Nanobody substitutions against an IS136 protein

The target is the insertion element IS136 uncharacterized protein of Agrobacterium tumefaciens.

Target sequence: MGNHAMLLEKHTAVRKGRLHDGKVMVMRSNLRWCSDGLEFACWNGEVIRLAFIIDAFDREIIAWTAVANAGISGSDVRDMMLEAVEKRFHATRAPHAIEHLSDNGSAYTARDTRLFAQALNLTPCFTPVASPQSNGMSEAFVKTLKRDYIRISALPDAQTALRLIDGWIEDYNEIHPHSALKMASPRQFIRAKSI

Starting nanobody, numbered sequentially: QVQLQESGGGLVQPGGSLRLSCAASGFDLYLVKMSWVRQAPGEGREWVSTIEGLVGTTYYADSVEGRFTIARDNVKNTLYLLMDSLKSDDTAVYYCARLRIKSDRDIFDYWGQGTQVTVSS

Folding the sequences together gives this model.
Amino acid sequence: MGNHAMLLEKHTAVRKGRLHDGKVMVMRSNLRWCSDGLEFACWNGEVIRLAFIIDAFDREIIAWTAVANAGISGSDVRDMMLEAVEKRFHATRAPHAIEHLSDNGSAYTARDTRLFAQALNLTPCFTPVASPQSNGMSEAFVKTLKRDYIRISALPDAQTALRLIDGWIEDYNEIHPHSALKMASPRQFIRAKSI
Amino acid sequence: QVQLQESGGGLVQPGGSLRLSCAASGFDLYLVKMSWVRQAPGEGREWVSTIEGLVGTTYYADSVEGRFTIARDNVKNTLYLLMDSLKSDDTAVYYCARLRIKSDRDIFDYWGQGTQVTVSS
């Protein structure tokens, strides 16, 4: 892992927003994406690890991937990044630079992952542990997914859980109200602001 | 719009060589995983080879390793399959396809129309 603490301190001093204010204002969709993950267990003890990319402004989960009984790899993250770019832009490169914010996990900090992100026109950024806005969005999504989808679903095994995730994320994006969006869902919010 | 168009198939004798091409449009071929998949008459589809995006790591089915080479030309946005030492059981329609892996599943989200390769004496 090496110099993650050193990297965070030096890198954050260069960002346009205010680092330690803890409030990075994002004024529209596709300026900053945040990536994070969570894990949960199935009834038979199998473990699912899910990674996701969320838009810091409209709160949509743009892309996600999940694995059973294993860790999320750098290759998984790279495939997820490409999926996100294609979903938003119908192209393999974003039309402008987008900050891609993540924690200091090795899958995200790997050289191949950073080079791949840059080829997609994503700018790899790594949050300080105390970044409330980024942590708050990812944390709120994780809590909602666990409370409103995982806890209420029958999850006998990993195969079942993996089949259900797409429907959970689709329902979250299309239906689930967000107080930060004046009780709109992420996609309702996106549709309204496209004026 | 994403499009894939194969070419370069034909009739060749056993032991011969052939180069298939797959012209891609609507995306940067360099950034995605690309595969060759073949289908012999009356058979299911059989994976042949894959090249990873950016780094370009290559993978081959056991049946073709050492004989086939997957390659790409970023200027022409074209994928290739260089086939050497062809055998009669290489006879198939060859497709190029764009591969994405999600949740450890292979997803071929775009396919070409295919090009026929026939190996016969």
């Amino acid at each position: 892992m090496g110099n993650h603490a050193m990297l965070l301190e030096k890198h954050t001093a260069v960002r346009k927003g205010r680092l330690h204010d803890g409030k990075v204002m994002v004024m529209r969709s596709n300026l900053r994406w945040c990536s994070d993950g969570l894990e949960f267990a199935c009834w038979n003890g199998e473990v699912i690890r899910l990674a996701f990319i969320i838009d810091a402004f409209d709160r949509e989960i743009i892309a996600w991937t999940a694995v059973a009984n294993a860790g999320i790899s750098g290759s998984d993250v790279r495939d997820m990044m490409l999926e996100a770019v294609e979903k938003r832009f119908h192209a393999t490169r974003a039309p402008h630079a987008i900050e891609h914010l993540s924690d200091n996990g090795s899958a995200y900090t790997a050289r191949d992952t950073r080079l791949f992100a840059q080829a997609l026109n994503l700018t790899p950024c790594f949050t300080p542990v105390a970044s409330p806005q980024s942590n708050g969005m990812s944390e709120a999504f994780v809590k909602t997914l666990k409370r409103d989808y995982i806890r209420i679903s029958a999850l006998p095994d990993a195969q079942t859980a993996l089949r259900l995730i797409d429907g959970w994320i689709e329902d979250y994006n299309e239906i689930h109200p967000h107080s930060a969006l004046k009780m709109a869902s992420p996609r309702q919010f996106i549709r309204a602001k496209s004026i | 719009q994403v499009q894939l168009q194969e070419s370069g198939g034909g009739l060749v004798q056993p032991g011969g060589s052939l180069r298939l091409s797959c012209a891609a449009s609507g995306f940067d071929l360099y950034l995605v995983k690309m595969s060759w998949v073949r289908q012999a008459p009356g058979e299911g589809r059989e994976w042949v080879s894959t090249i990873e995006g950016l780094v370009g790591t290559t993978y081959y089915a056991d049946s073709v390793e050492g004989r086939f080479t997957i390659a790409r030309d970023n200027v022409k946005n074209t994928l290739y399959l260089l086939m050497d030492s062809l055998k009669s059981d290489d006879t198939a329609v060859y497709y190029c396809a764009r591969l994405r892996i999600k949740s450890d599943r292979d997803i071929f989200d775009y396919w070409g129309q295919g090009t026929q390769v026939t190996v016969s004496s």

All structures and binding outcomes here are computed predictions, and none has been measured.

1. What does K33L/I101R/K102S do, when binder K33 (CDR1) and K102 (CDR3) form salt bridges with target D79 and E83, and binder I101 grazes D79? It is expected to reduce affinity greatly. The nanobody docks differently, with L33 on target W43 and R101 and S102 at target R151. Both lysines are gone, probably unanchoring it from the target's acidic helix.

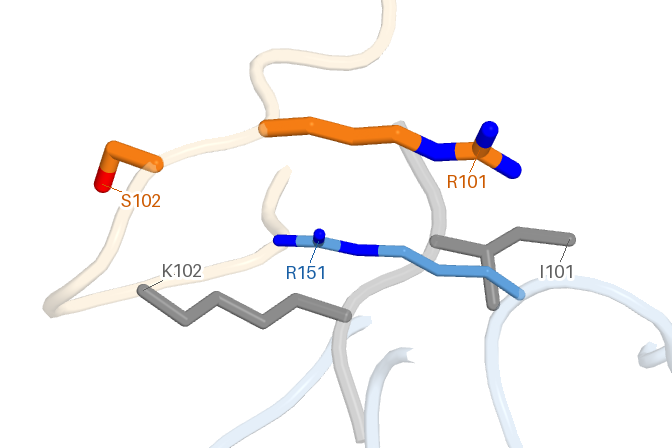
K102S and I101R near target R151, with the old binder overlaid on the new pose (old side chains gray, new orange, target blue). Only one of the repeated predictions is pictured each time, with dashes for its possible hydrogen bonds; the discussion ignores those that don't recur across predictions.

2. Binder L54 (CDR2) rests on target L115 and F116, while binder L31 (CDR1) skims the same hydrophobic patch and V55 brushes target D112. How does L31V/L54K/V55K fare? It is predicted to be very harmful. No reliable pose emerges, perhaps because lysine is costly to bury on a nonpolar surface.

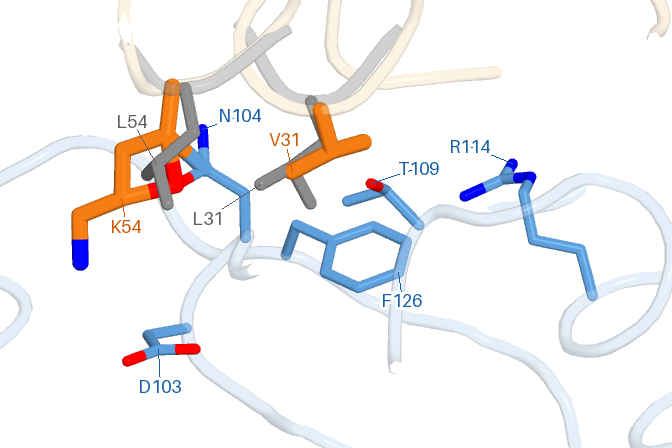
L31V and L54K, with the old binder overlaid on the new pose, near target T109, R114 and F126.

3. Does I107S matter, given that this CDR3 residue has no stable target contact? The substitution is expected to reduce affinity. Serine makes no stable contact either, but binder S103 loses its hydrogen bonds to target T65 and A66, suggesting an indirect effect on loop shape.

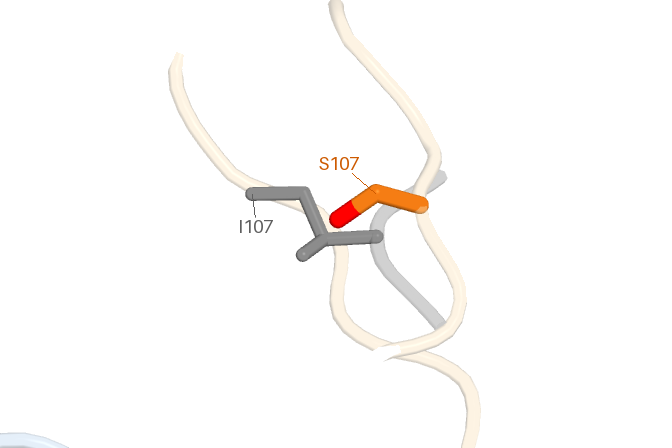
I107S, with no target residue close enough to draw.

4. What follows from L31E/V32H/S103N, where binder L31 skims the hydrophobic patch, V32 meets target L82, and S103 hydrogen-bonds to the target strand at T65 and A66? A large loss of affinity is expected. The nanobody cannot be placed confidently. Polar groups facing the patch or a disturbed strand contact could be responsible.

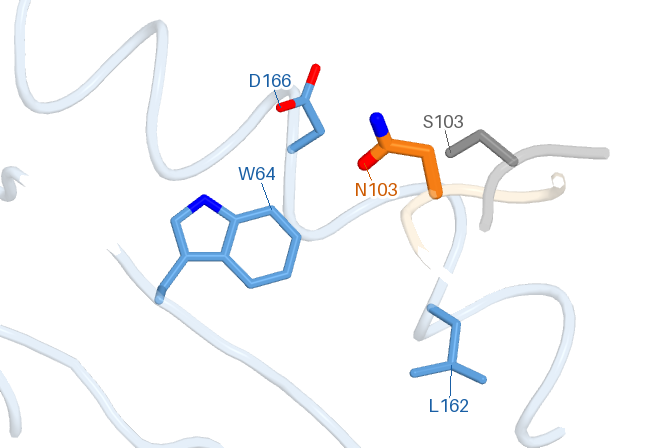
S103N near target W64, L162 and D166, with the old binder overlaid on the new pose.

5. Binder L54 lies on target L115 and F116, and binder V55 and I101 just reach target D112 and D79. What about L54F/V55T/I101V? This mutant is predicted to be helpful and becomes the running best. F54 covers target D112 as well as L115 and F116, while T55 and V101 touch only lightly. The ring plausibly fits this helix face better, though its contribution is not isolated.

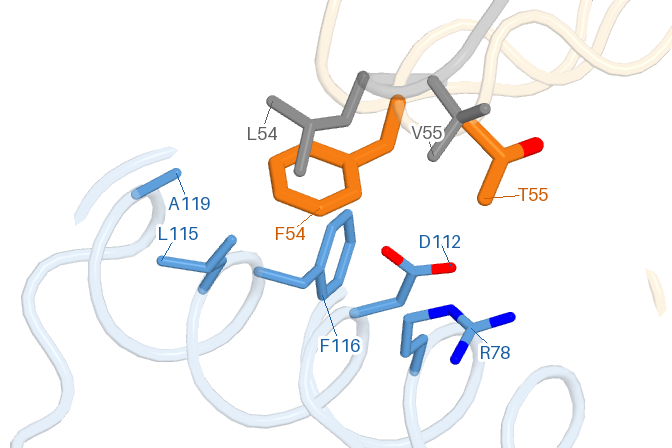
L54F and V55T with target R78, D112, L115 and F116.

6. How does F27S/F54I/S103Y compare, when binder F27 (CDR1) grazes target loop residue T92, F54 covers the patch and S103 bonds to the strand? Affinity is expected to fall sharply. S27 makes only glancing contacts, I54 no longer packs against target D112, and Y103 leans on target W64 without serine's hydrogen bonds. Binder K102 also loses its bond to W64, so several anchors may weaken together.

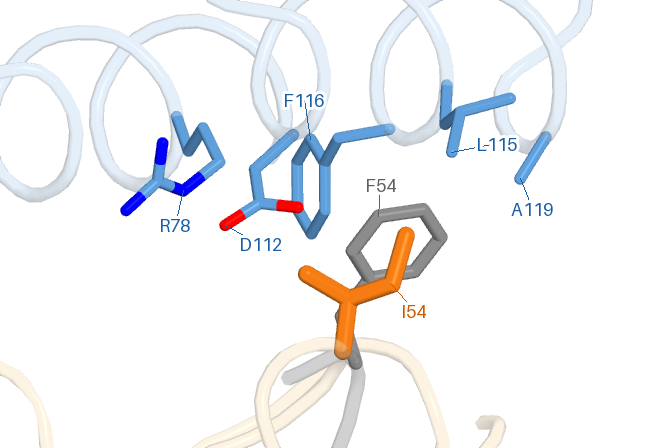
F54I with target D112, L115 and F116.

7. In CDR3, D104 touches target V67, whereas D106 and I107 have no lasting target partner. What does D104G/D106P/I107S change? It is predicted to be harmless but no better, and is not kept. None of the new residues holds a target contact. I107S was unfavorable alone, so its companions may compensate by reshaping the loop.

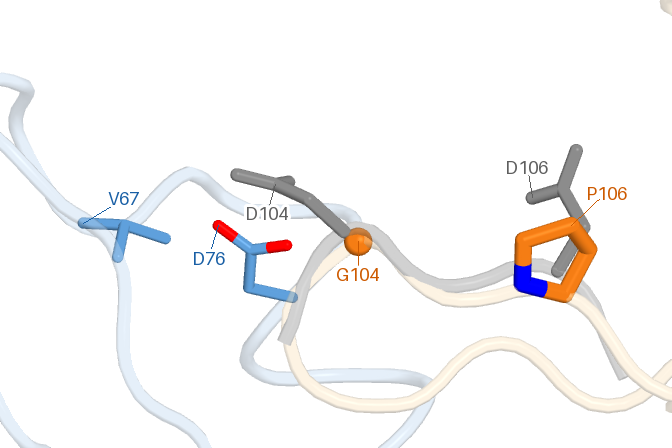
D104G and D106P near target V67 and D76.

8. What happens with F27Y/F54K/R100N, given that binder F54 sits on the patch and binder F27 and R100 (CDR3) brush target T92 and E83? The mutant is predicted to be severely harmful. It has no dependable pose, like the earlier mutant with K54. Charge there may be at fault, although losing an arginine beside the acidic helix could contribute.

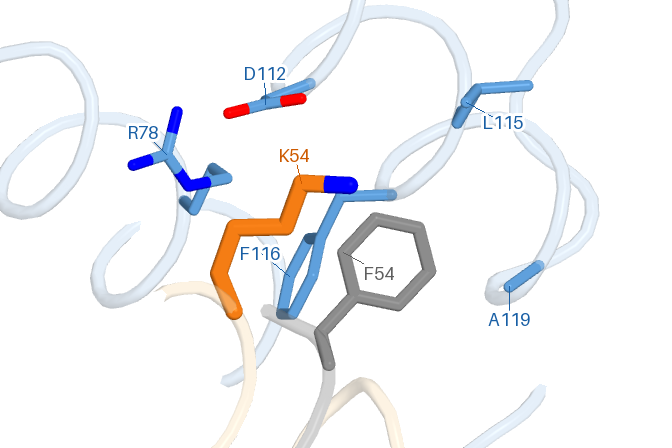
F54K with target R78, D112, L115 and F116.

9. Binder D28 (CDR1) and V101 lightly touch target T92 and D79, and F54 spans target D112, L115 and F116. Where does D28P/F54L/V101I lead? It is expected to reduce affinity. Yet P28 packs against T92, L54 keeps the ring's partners, and the I101 backbone bonds to D79. The contacts do not readily explain the loss, though leucine may fill the site less fully.

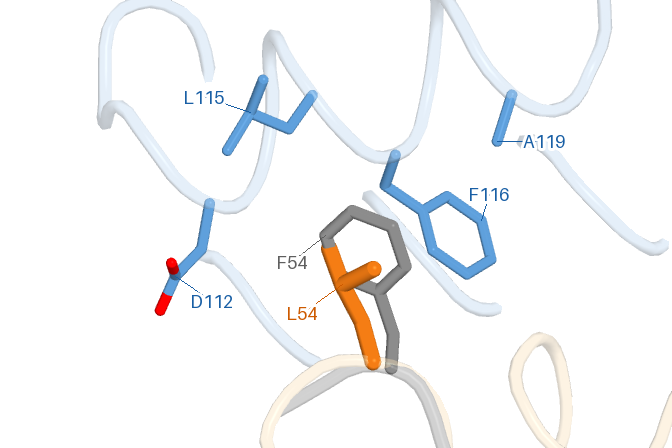
F54L with target D112, L115, F116 and A119.

10. What is the effect of L31W/R98H/K102E, when binder L31 contacts target T92, F116 and L120, and CDR3 residues R98 and K102 pair with target E86 and E83? A steep drop in affinity is predicted. No convincing complex forms. Glutamate would likely repel E83, histidine is a poor partner for E86, and tryptophan may crowd the patch.

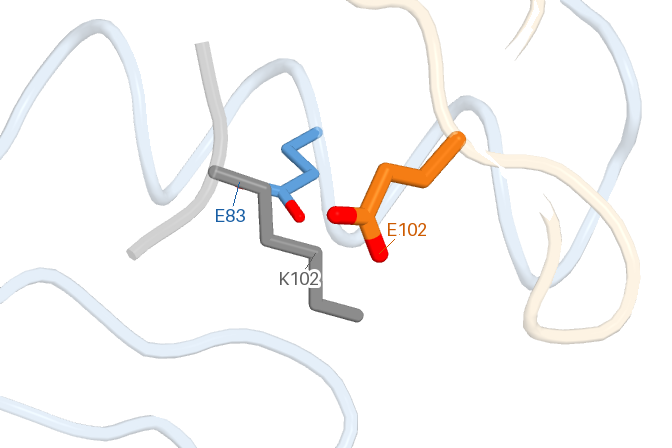
K102E near target E83, with the old binder overlaid on the new pose.

11. Binder D104 lies against target V67, so what does D104G do alone? Affinity is expected to stay about level, and the running best stands. G104 just reaches target A66, while binder R100 gains a salt bridge with target E83 and binder S103 packs against A66. These gains may offset the lost contact.

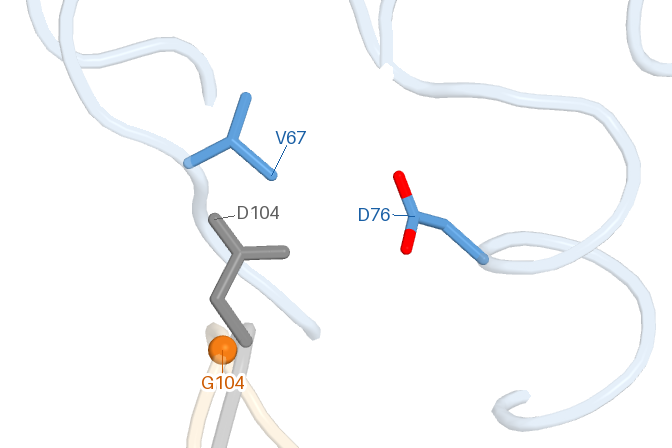
D104G near target V67 and D76.

12. And D28P/D104G/D106P, where binder D28 grazes target T92, D104 meets target V67 and D106 has no steady partner? It is expected to enhance affinity and becomes the running best. P28 settles against T92, and the other contact changes match those of D104G. Since that substitution alone was neutral, one or both prolines probably contribute, perhaps through packing or loop stiffening.

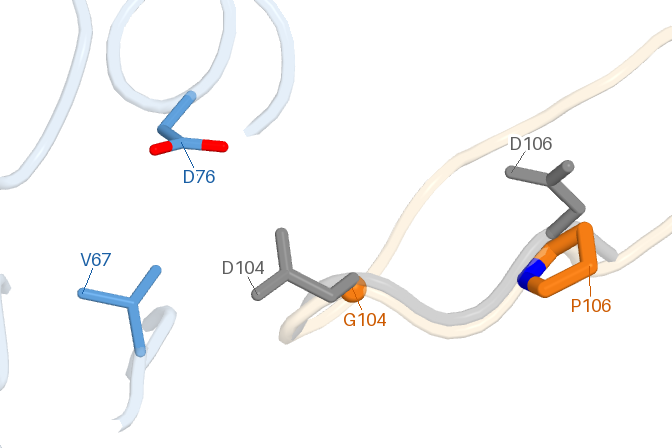
D104G and D106P beside target V67 and D76.

13. Binder L31 now touches target F116 and L120, F54 lies on the same patch, and R98 pairs with target E86. How does L31I/F54R/R98Y turn out? It is predicted to be highly harmful. The pose shifts: I31 meets target L82 and F116, Y98 hydrogen-bonds to E86, and R54 pairs with target D112 but approaches the positive target R78. That repulsion and the lost salt bridges of binder K33 and R98 probably outweigh the gains.

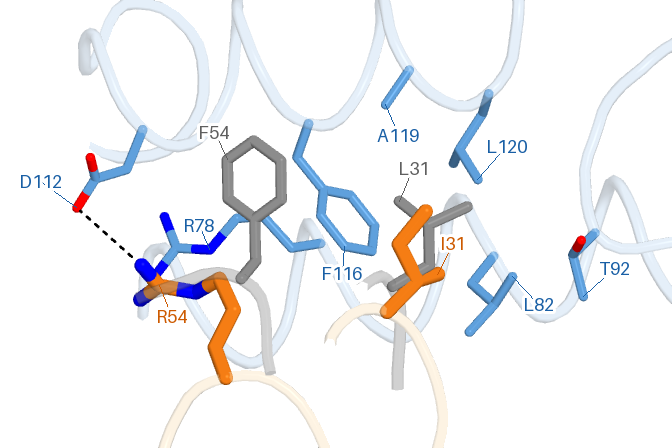
L31I and F54R with target R78, L82, D112 and F116.

14. What comes of L31V/F54Q/K102I, which replaces both binder residues on target F116 and the lysine that bonds to target W64 and E83? It is expected to reduce affinity markedly. V31 and Q54 still reach the patch, but I102 merely rests against E83, and binder R100 switches from E83 to target E86, which R98 releases. Disrupted charge pairing is a likely cause.

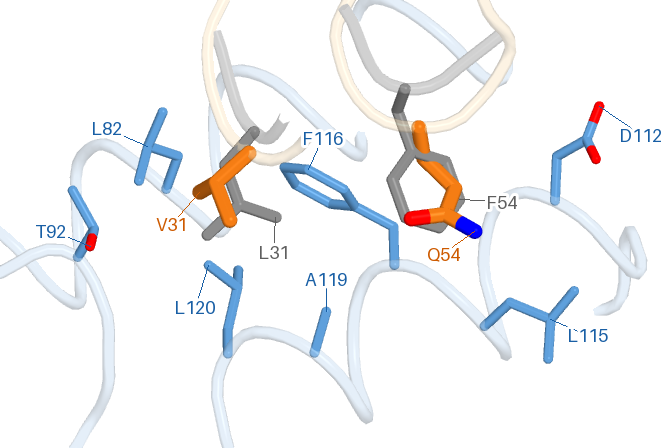
L31V and F54Q with target L82, T92, L115 and F116.

15. Binder V101 hardly touches target D79, so does V101T make a difference? It is predicted to be harmful, though with some doubt. The T101 backbone bonds to D79, but binder K102 and S103 lose hydrogen bonds to the backbone of target W64 and A66. CDR3 may be drawn away from the strand.

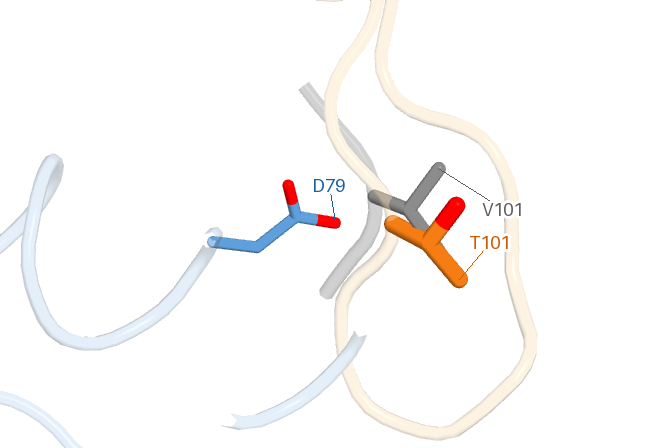
V101T beside target D79.

16. What does S103Y do by itself, replacing a serine that hydrogen-bonds to target T65 and A66? It is predicted to be slightly helpful and joins the running best. Y103 bonds to both through its backbone, adds hydrogen bonds to target W64 and D166, and packs against target I165. Tyrosine appears long enough to link strand and helix, so the loss in mutant 6 probably reflects its companions or background.

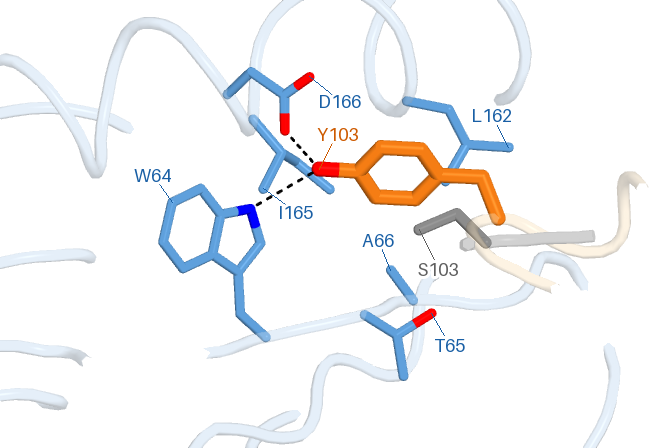
S103Y with target W64, T65, A66, I165 and D166.

17. With binder L31 resting on target F116, what does L31V alone do? It is predicted to be harmless, bringing no gain, and is not carried forward. V31 contacts target T92, F116 and L120, suggesting that a smaller aliphatic group serves equally well.

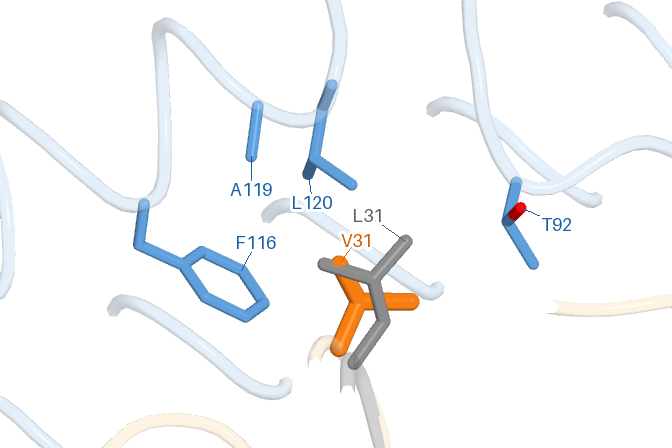
L31V with target T92, F116, A119 and L120.

18. How does L31N/R98Q/K102N fare, replacing the binder's partners for target F116, E86 and E83, respectively? Affinity is expected to be much reduced. The model finds no trustworthy pose, plausibly because neutral amides can supply neither salt bridges nor good hydrophobic packing.

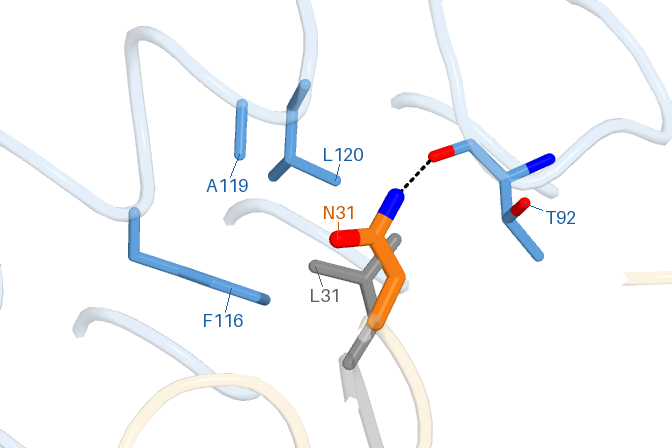
L31N with target T92, F116, A119 and L120.

The overall best is mutant 16, which carries D28P/L54F/V55T/I101V/S103Y/D104G/D106P. It has a confidently modelled interface and is predicted to bind far better than the starting nanobody.

Final sequence: QVQLQESGGGLVQPGGSLRLSCAASGFPLYLVKMSWVRQAPGEGREWVSTIEGFTGTTYYADSVEGRFTIARDNVKNTLYLLMDSLKSDDTAVYYCARLRVKYGRPIFDYWGQGTQVTVSS

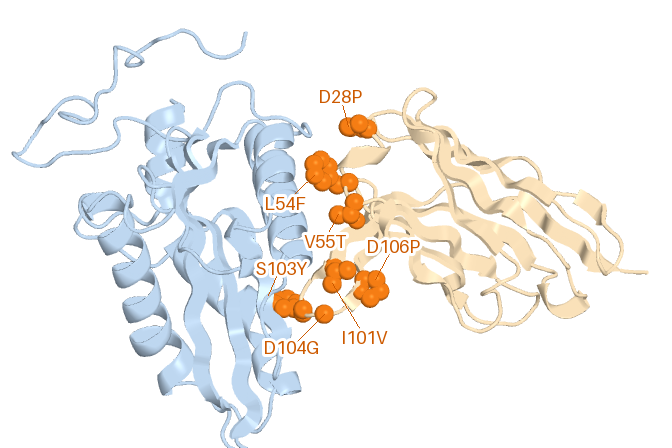
The final complex, with the target pale blue, the binder pale orange and side chains that differ from the start as orange spheres.

Against this target, the predictions favor positive side chains along the acidic helix: binder K33 facing target D79, R98 facing target E86, and R100 and K102 facing target E83. Binder E52 adds a salt bridge with target R78. On the hydrophobic patch around target L115 and F116, they favor phenylalanine at binder position 54 and leucine or valine at 31, with P28 against target T92 nearby. At the target strand from W64 to A66, they favor backbone hydrogen bonding with binder positions 102 and 103, with a slight preference for tyrosine at 103.

The predictions argue against removing the binder's positive anchors, or putting charged or polar residues at 31 and 54, although those substitutions were only tried in combination. They also suggest care at binder positions 101 and 107, where a lone polar substitution can loosen the modelled hold on the strand even though the original residue makes little or no target contact.